Editing a minibinder against an esterase

The target is an esterase from Pseudomonadota.

Target sequence: MIVYIHGFLSSSLSVKAQLTQRWLAAQGREQEWVCPDLPPYPLEAMQILESIVQDAKEPPHLIGSSLGGFYATVLVARFRLKAVVVNPAVHPGLVLRPAVGLIKSFYGDQQYEFTQAHLQELHALDLPAPLYPEQILFMQERGDEVLDWQEGLAYYRACHQLVFAGGNHSFSRYSAVLDLMDHFFRD

Starting binder sequence: MAEEIEAEVGDLKGYASILQNDEDTLLVMLADKDGRILAVVEFKRISGNRWKVEEVYKYRRLRRRR

In silico complex, binder last:
């Protein structure tokens, strides 16, 4: 079972979520696909994710993008799961300060109120470093125009790493590296 | 039974598999005999069937913290 964890204000309809689902389907592995639609509220999102992990018949593998990479890192610390984090958000309580206020989902026109309390939830969840760093593959494109890839490299320095030149925040090589992620999960 | 493609890139020796093959870009994963990832090699097309190594992305595993 693979749990795909989408980024802030994204959903299971994102391009990377769809590429992951199709990649599993092409291998006859549709039953391994799990991708919850998460609210922007960190403790609510974590509660949904933890429920999925706790109800799973076997420990799932995680793929987390952006803020989803942050959630994956917290879940690895709590459940000792394997995770791939793709252009992950580091210390998102600082990064998401400008999002306080009325915000819209990128999909489905849902509106939310993101508050200072939600930023404090991110700070409370935040780890000074990944716990069980051998369980994490950090994947980053240096062309990420949204997040500072050097912050990611510093934070995940004890983890497995692949850092690519160019690309963007969406991770332009995503479909090409799915087989590589599978190698990491099977190791 | 599929044939394995042995490859050497600098000091790295292993087995190659294609991750991406499109008009301009060829990405190749190099893995050892145990399936551990060693590197990803990026080629860019110069012309026709001629390719140039653009970059070798080493798979980095740092020492685990105690």
């Amino acid at each position: 079972m693979i749990v795909y964890i989408h980024g802030f204000l994204s959903s299971s309809l994102s391009v990377k979520a769809q590429l992951t689902q199709r990649w599993l389907a092409a291998q006859g592995r549709e039953q391994e696909w799990v991708c919850p639609d998460l609210p922007p509220y960190p403790l609510e999102a974590m509660q949904i994710l933890e429920s999925i992990v706790q109800d799973a018949k076997e420990p799932p593998h995680l793929i987390g993008s952006s803020l989803g990479g942050f959630y994956a890192t917290v879940l690895v610390a709590r459940f000792r799961l394997k995770a791939v984090v793709v252009n992950p958000a580091v210390h998102p309580g600082l990064v998401l300060r400008p999002a306080v206020g009325l915000i819209k989902s990128f999909y489905g026109d849902q509106q939310y109120e993101f508050t200072q309390a939600h930023l404090q939830e991110l700070h409370a969840l935040d780890l000074p470093a990944p716990l069980y760093p051998e369980q994490i593959l950090f994947m980053q494109e240096r062309g990420d125009e949204v997040l500072d890839w050097q912050e990611g490299l510093a934070y995940y320095r004890a983890c497995h790493q692949l850092v690519f030149a160019g690309g963007n925040h969406s991770f332009s090589r995503y479909s090409a590296v799915l087989d590589l992620m599978d190698h990491f999960f099977r190791d | 039974m599929a044939e394995e493609i042995e490859a050497e890139v600098g000091d790295l020796k292993g087995y190659a598999s294609i991750l991406q093959n499109d008009e301009d870009t060829l990405l190749v994963m190099l893995a050892d005999k145990d399936g551990r990832i060693l590197a990803v090699v990026e080629f860019k097309r110069i012309s026709g069937n001629r390719w140039k190594v653009e970059e070798v992305y080493k798979y980095r595993r740092l020492r685990r913290r105690r």

Every structure and every effect on binding described here is a computer prediction, and none has been measured.

Round 1. Does the Ala2Lys variant bind the target less well than the starting binder? Prediction: no, about as well. Position 2 lies in a loop at the binder's N-terminus, where neither alanine nor lysine keeps a steady contact with the target. The added positive charge seems to have no partner, and the starting binder remains the best design so far.

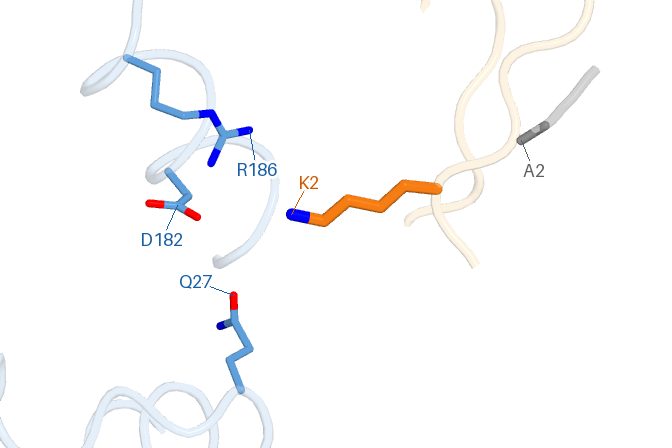
Ala2Lys, with the old binder overlaid on the new pose, shows the old side chain in gray, the new one in orange, and the target's Gln27, Asp182 and Arg186 in blue. These views use one predicted model apiece and draw its polar contacts as dashes; some don't hold up in repeat predictions, and the text doesn't count them.

Round 2. Is Leu19Glu an upgrade over the best design so far? Prediction: no, it is a large downgrade. Leu19, on the binder's second strand, only grazes Ala176, Asp179 and Leu180 on a target helix. Glutamate lies against Ala176 and Asp179, bringing two negative charges close together, and their repulsion probably accounts for much of the loss. Other contacts shift too, with the binder's Gln20 leaving the target's Ala176. Leucine stays.

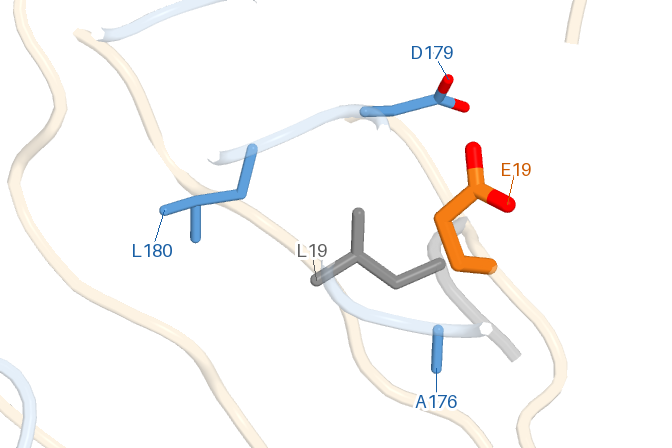
Leu19Glu is shown with the target's Ala176, Asp179 and Leu180.

Round 3. Would you expect Leu27Met to help this binder engage the target? Prediction: no, engagement seems unaffected. Leu27, on the binder's third strand, rests against the target's Arg173. Methionine keeps that contact and also reaches Ala176. One flexible hydrophobic side chain apparently serves about as well as the other here, and the extra contact brings no clear benefit. The edit is not carried forward.

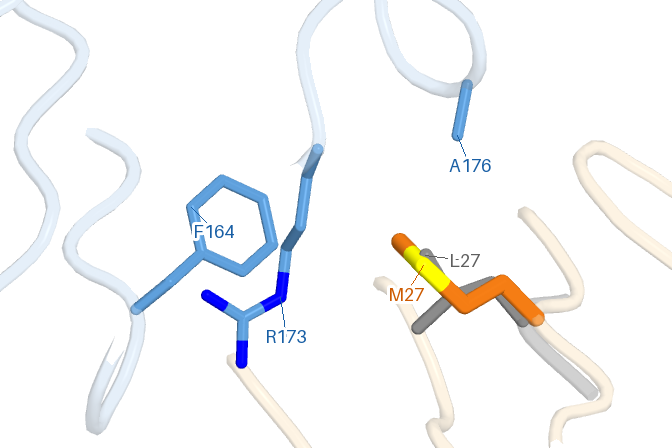
Leu27Met is shown with the target's Phe164, Arg173 and Ala176.

Round 4. Does the variant with Leu19Phe and Arg64Trp bind less well than the best design so far? Prediction: yes, far less well. Before the edits, the binder's Leu19 brushes the target helix, and Arg64, in its C-terminal tail, forms a salt bridge with the target's Glu134. Afterwards the binder cannot be placed reliably, so there are no new contacts to read. Phenylalanine may be too bulky beside the helix, and tryptophan cannot form a salt bridge, but their effects cannot be separated. Both edits are dropped.

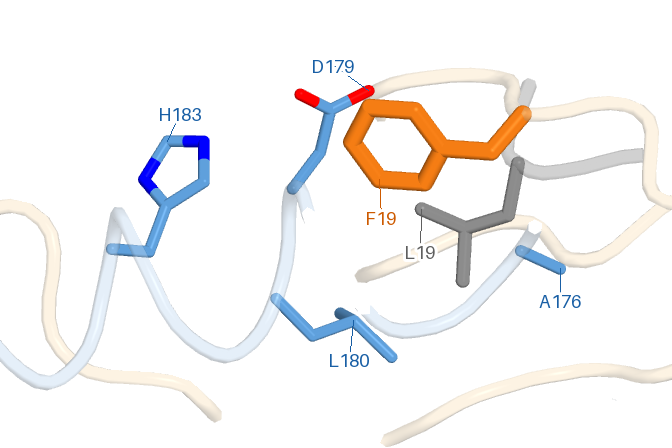
Leu19Phe is shown with the target's Ala176, Asp179, Leu180 and His183.

Round 5. Is Arg64Leu an upgrade for binding? Prediction: no, it is a downgrade. The salt bridge to the target's Glu134 disappears, and leucine finds no lasting contact in its place. This single edit suggests that the charge pair is useful in the starting binder, and that a hydrophobic side chain has little to settle against here. Arg64 is kept.

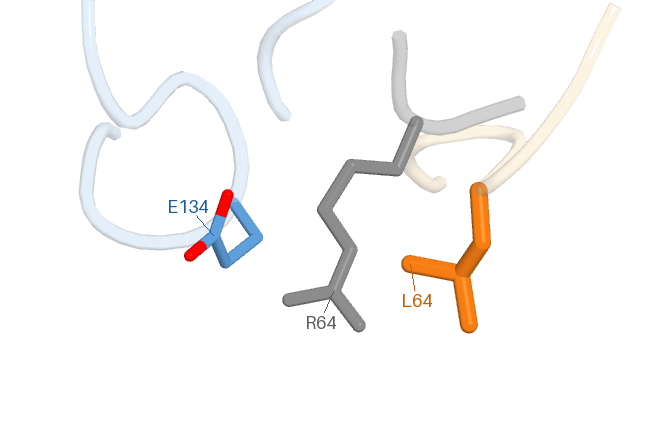
Arg64Leu is shown with the target's Glu134.

Round 6. Would you expect Arg36Pro with Val40Ile to help the binder engage the target? Prediction: no, the pair should hinder engagement severely. Arg36, in a binder loop, skims the target's Asp187, and proline makes only glancing contact with His183 and Asp187. On the binder's fourth strand, Val40 sits against the target's Leu162 and Phe164, while isoleucine also reaches Leu180. These contacts do not explain so large a loss. Proline might distort the loop, or isoleucine might crowd a snug site. Neither is retained.

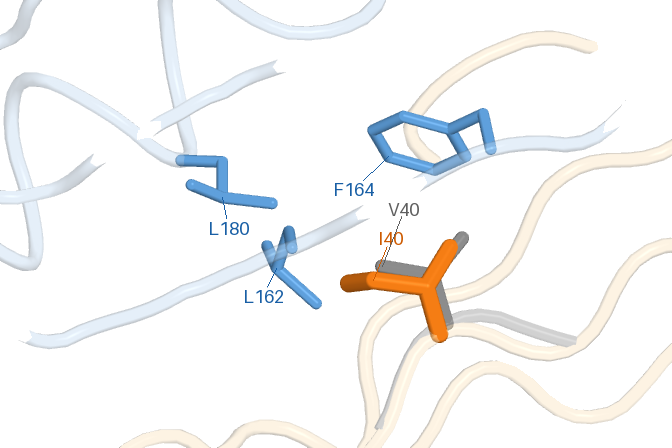
Val40Ile is shown with the target's Leu162, Phe164 and Leu180.

Round 7. Does the variant with Met29Asn and Leu62Arg bind less well than the best design so far? Prediction: yes, less well. Met29, on the binder's third strand, covers the target's Leu180 and His183, whereas the shorter, polar asparagine reaches only Leu180. In the binder's tail, Leu62 touches the target's Ala158. Arginine instead meets Pro133, Glu134 and His160, with a salt bridge to Glu134 and a backbone hydrogen bond to His160. Meanwhile the binder's Tyr59 loses its own hydrogen bond to His160. That loss and the thinner hydrophobic cover may outweigh the new polar contacts, though neither edit is tested alone. Both are set aside.

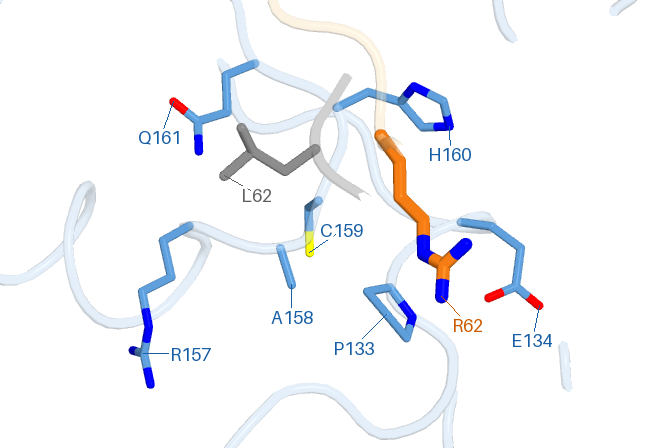
Leu62Arg is shown with target residues including Pro133, Glu134, Ala158 and His160.

Round 8. Is Val40Tyr an upgrade over the best design so far? Prediction: no, it is a steep downgrade. Tyrosine keeps valine's contacts with the target's Leu162 and Phe164, adds Leu180, and forms a hydrogen bond to the backbone of Ala176. However, the binder's Met29 comes away from the target's Leu180 and His183, and its Tyr59 loses the hydrogen bond to His160. The large ring probably makes room for itself at its neighbours' expense. Valine stays.

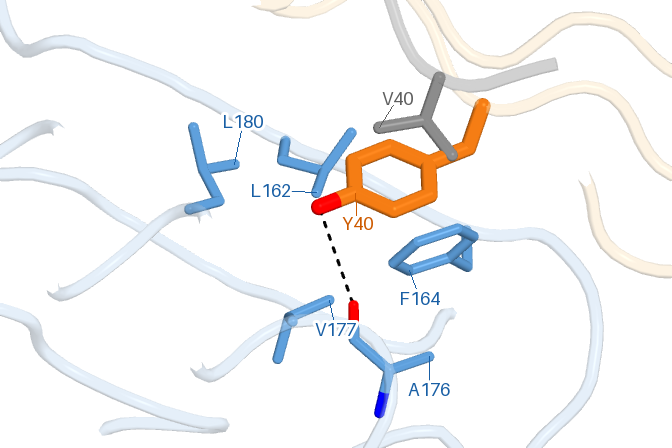
Val40Tyr is shown with the target's Leu162, Phe164, Ala176, Val177 and Leu180.

Round 9. Would you expect Arg61Trp to help this binder engage the target? Prediction: yes, it should help. Arg61, in the tail, lies against the target's His160 and forms a salt bridge with Asp187. Tryptophan gives up the bridge and spreads over Glu134, Cys159 and His160. A broad, rigid ring plausibly buries this surface better than a flexible charged chain does. The gain comes even though the binder also loses the salt bridge from Glu42 to the target's Arg173, the hydrogen bond from Tyr57 to the backbone of Ala165, and the contact from Leu62 to Ala158. This variant becomes the best design so far.

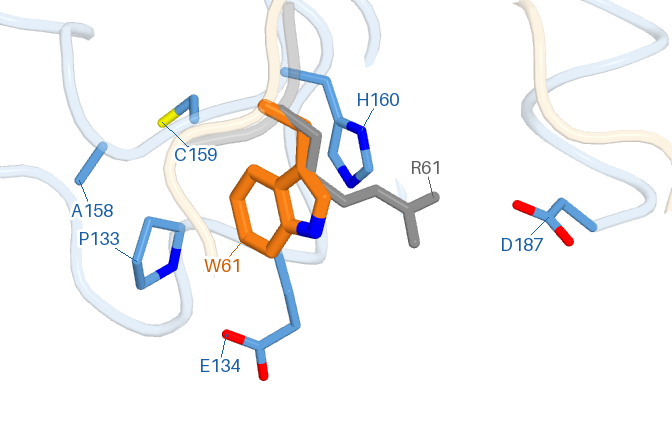
Arg61Trp is shown with target residues including Glu134, Cys159, His160 and Asp187.

Round 10. Does adding Tyr59Ala and Leu62Ala make the best design so far bind less well? Prediction: yes, much less well. Tyr59, just past the binder's fifth strand, nestles against the target's Leu137 and His160 and hydrogen bonds to His160. Alanine there touches only Leu162. Leu62 now just brushes the target's Arg157, while Ala62 moves onto Glu134, Cys159 and His160, with a backbone hydrogen bond to His160. The binder's Trp61 leaves Glu134 and Cys159. Removing the tyrosine ring is the likeliest cause of the drop, although the edits come together. Neither is kept.

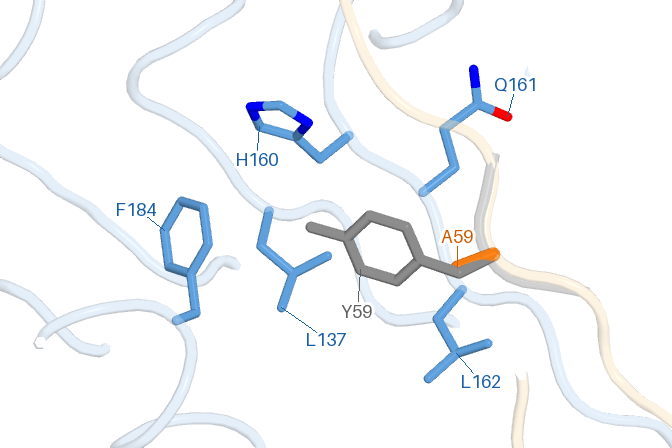
Tyr59Ala is shown with the target's Leu137, His160, Gln161, Leu162 and Phe184.

Round 11. Is Val40Ile with Trp61Tyr an upgrade? Prediction: no, it is a downgrade. Isoleucine again adds the target's Leu180 to valine's contacts, and tyrosine meets the same target residues as tryptophan: Glu134, Cys159 and His160. The binder's Glu42 salt bridge and Tyr57 hydrogen bond even return, so the contacts leave the loss unexplained. The smaller ring may bury less surface, or the extra bulk at position 40 may be unwelcome, as round 8 suggests. Val40 and Trp61 remain.

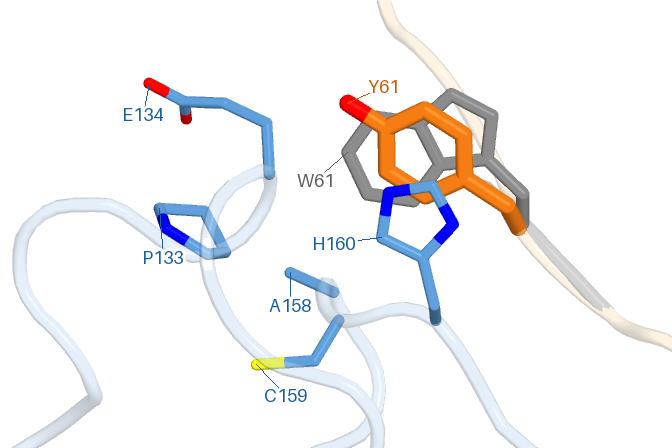
Trp61Tyr is shown with target residues including Glu134, Cys159 and His160.

Round 12. Would you expect Arg36Lys with Leu62Pro to help engagement? Prediction: yes, the pair should help. Neither arginine nor lysine at binder position 36 holds a steady contact in this comparison. At position 62, leucine's faint touch on the target's Arg157 gives way to proline seated against Glu134, Cys159 and His160, while the binder's Trp61 releases Glu134 and Cys159 but stays on His160. Proline may stiffen the tail in a shape that suits this surface. It is the more likely contributor, but it is not tested alone, and alanine and arginine here reach much the same patch in designs that fare worse. Both edits join Trp61 in the best design so far.

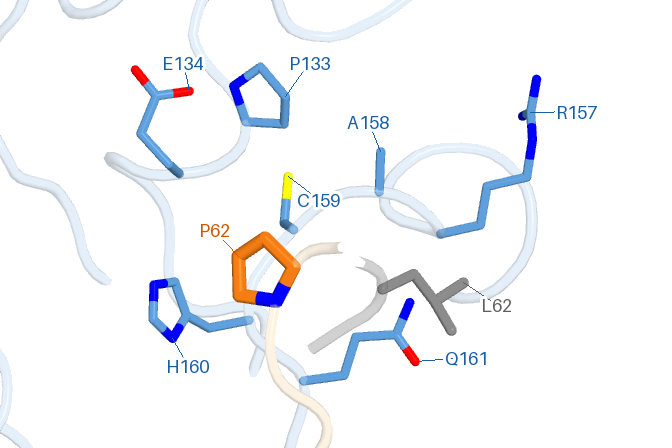
Leu62Pro is shown with target residues including Glu134, Arg157, Cys159 and His160.

Round 13. Does the variant with Leu19Val and Tyr59Asn bind less well than the best design so far? Prediction: yes, by a wide margin. Going in, the binder's Leu19 leans on the target's Leu180, and Tyr59 contacts Leu137, His160 and Leu162 while hydrogen bonding to His160. The edited binder has no trustworthy modelled position on the target. Both replacements are smaller, so they may strip hydrophobic contact from two separate places at once. Both are discarded.

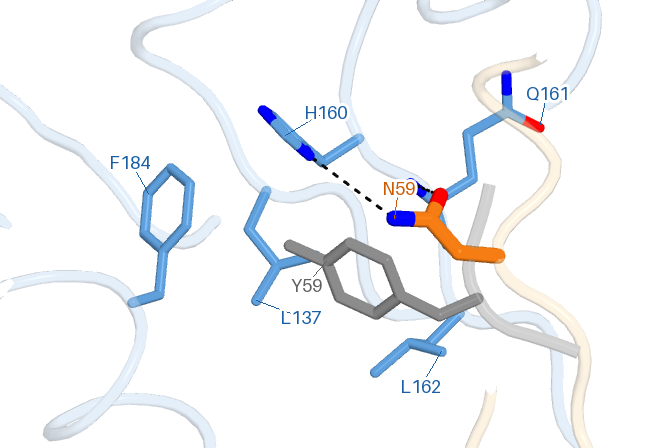
Tyr59Asn is shown with the target's Leu137, His160, Gln161, Leu162 and Phe184.

Round 14. Is Gln20Glu with Tyr57Thr an upgrade for binding? Prediction: no, it is a downgrade. On the binder's second strand, glutamate keeps glutamine's contact with the target's Ala176. On the fifth strand, Tyr57 covers the target's Phe164 and Ala165, whereas threonine reaches only Phe164. A new hydrogen bond from the binder's Glu55 to the backbone of Ala165 does not make up the difference. Either the lost aromatic surface or the added negative charge near the helix bearing Asp179 could be responsible. Gln20 and Tyr57 stay.

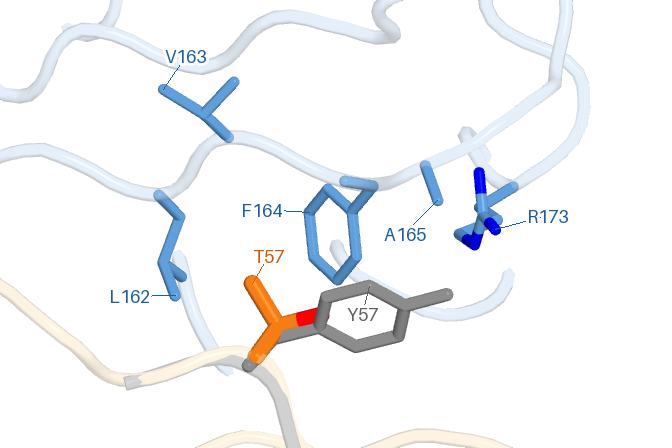
Tyr57Thr is shown with the target's Leu162, Val163, Phe164, Ala165 and Arg173.

Round 15. Would you expect Arg60Asp to help the binder engage the target? Prediction: no, it should hinder engagement greatly. The binder's Arg60 lies against Gln161 on a target strand, and the two are joined by a backbone-to-backbone hydrogen bond. Aspartate preserves both interactions, so the contacts do not account for the result. Reversing the charge or shortening the side chain may matter in ways they do not reveal. Arginine is retained.

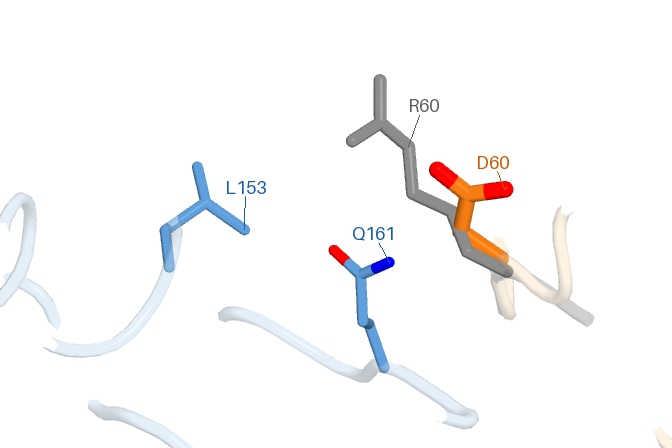
Arg60Asp is shown with the target's Leu153 and Gln161.

Round 16. Does the variant with Leu19Phe and Gly35Asn bind less well than the best design so far? Prediction: yes, far less well. Phenylalanine extends leucine's contact with the target's Leu180 to Asp179. In a binder loop, Asn35 keeps glycine's backbone hydrogen bond to the target's His183 and adds contact with that residue. Elsewhere, the binder's Gln20 leaves Ala176 as Asn21 and Leu27 move onto it, and Tyr59 leaves Leu162. The ring may nudge the binder out of position, or the loop may need glycine's flexibility. Neither edit is carried forward.

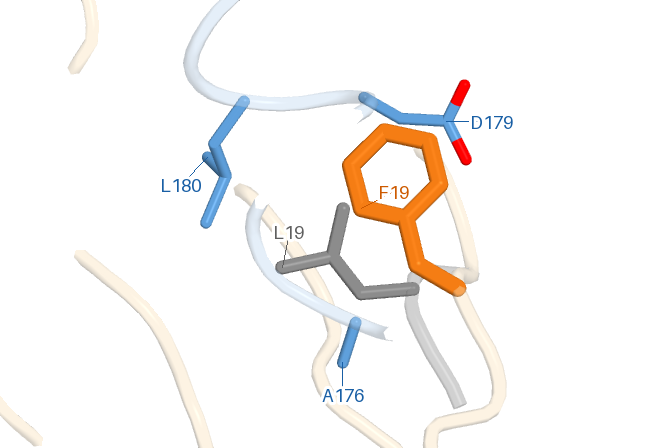
Leu19Phe is shown with the target's Ala176, Asp179 and Leu180.

The best design overall is the one from round 12, carrying Arg36Lys, Arg61Trp and Leu62Pro. It is predicted to bind better than the starting binder, and its interface is modelled with confidence.

Final binder sequence: MAEEIEAEVGDLKGYASILQNDEDTLLVMLADKDGKILAVVEFKRISGNRWKVEEVYKYRWPRRRR

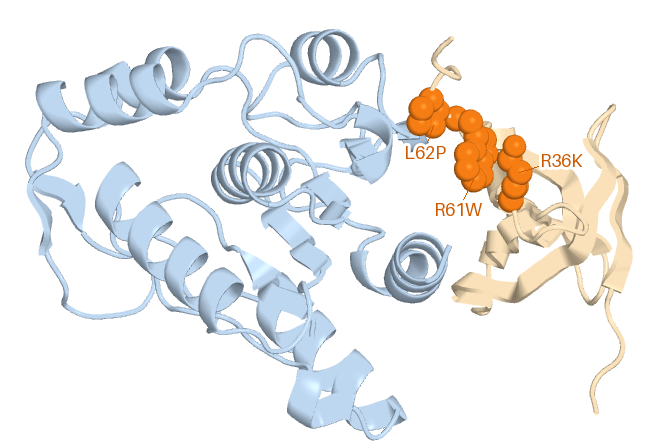
The whole final complex shows the target in pale blue, the binder in pale orange, and the side chains that differ from the start as orange spheres.

What does this target want from a binder? Along the target strand from His160 to Phe164, the predictions favor hydrophobic and aromatic cover with a few hydrogen bonds. The binder's Val40 supplies a compact side chain against Leu162 and Phe164, Tyr57 lays a ring over Phe164 and Ala165, and Tyr59 combines a ring with a hydrogen bond to His160. Arg60 pairs its backbone with the target's Gln161 and is strongly preferred to aspartate. Around the target's Glu134, Cys159 and His160, the predictions favor tryptophan at binder position 61 and, less certainly, proline at 62. Arg64 is preferred to leucine in the starting binder, although its salt bridge is not among the final contacts.

On the target helix from Ala176 to His183, the favored design places medium-sized hydrophobic side chains, Leu19, Met29 and the unedited Ile37, against Leu180. Gln20 rests on the target's Ala176, and the backbone of Gly35 hydrogen bonds to His183. Binder positions 2 and 27 tolerate the edits tried.

The predictions argue against a negative charge beside the target's Asp179, aspartate at binder position 60, and a large ring at 40. With less certainty, because the edits come in pairs, they also disfavor other replacements for Leu19, isoleucine at 40, and smaller side chains at 29, 57 and 59. Above all, they favor side chains that fit without displacing their neighbours, since several variants gain a hydrogen bond or salt bridge and are still predicted to bind less well.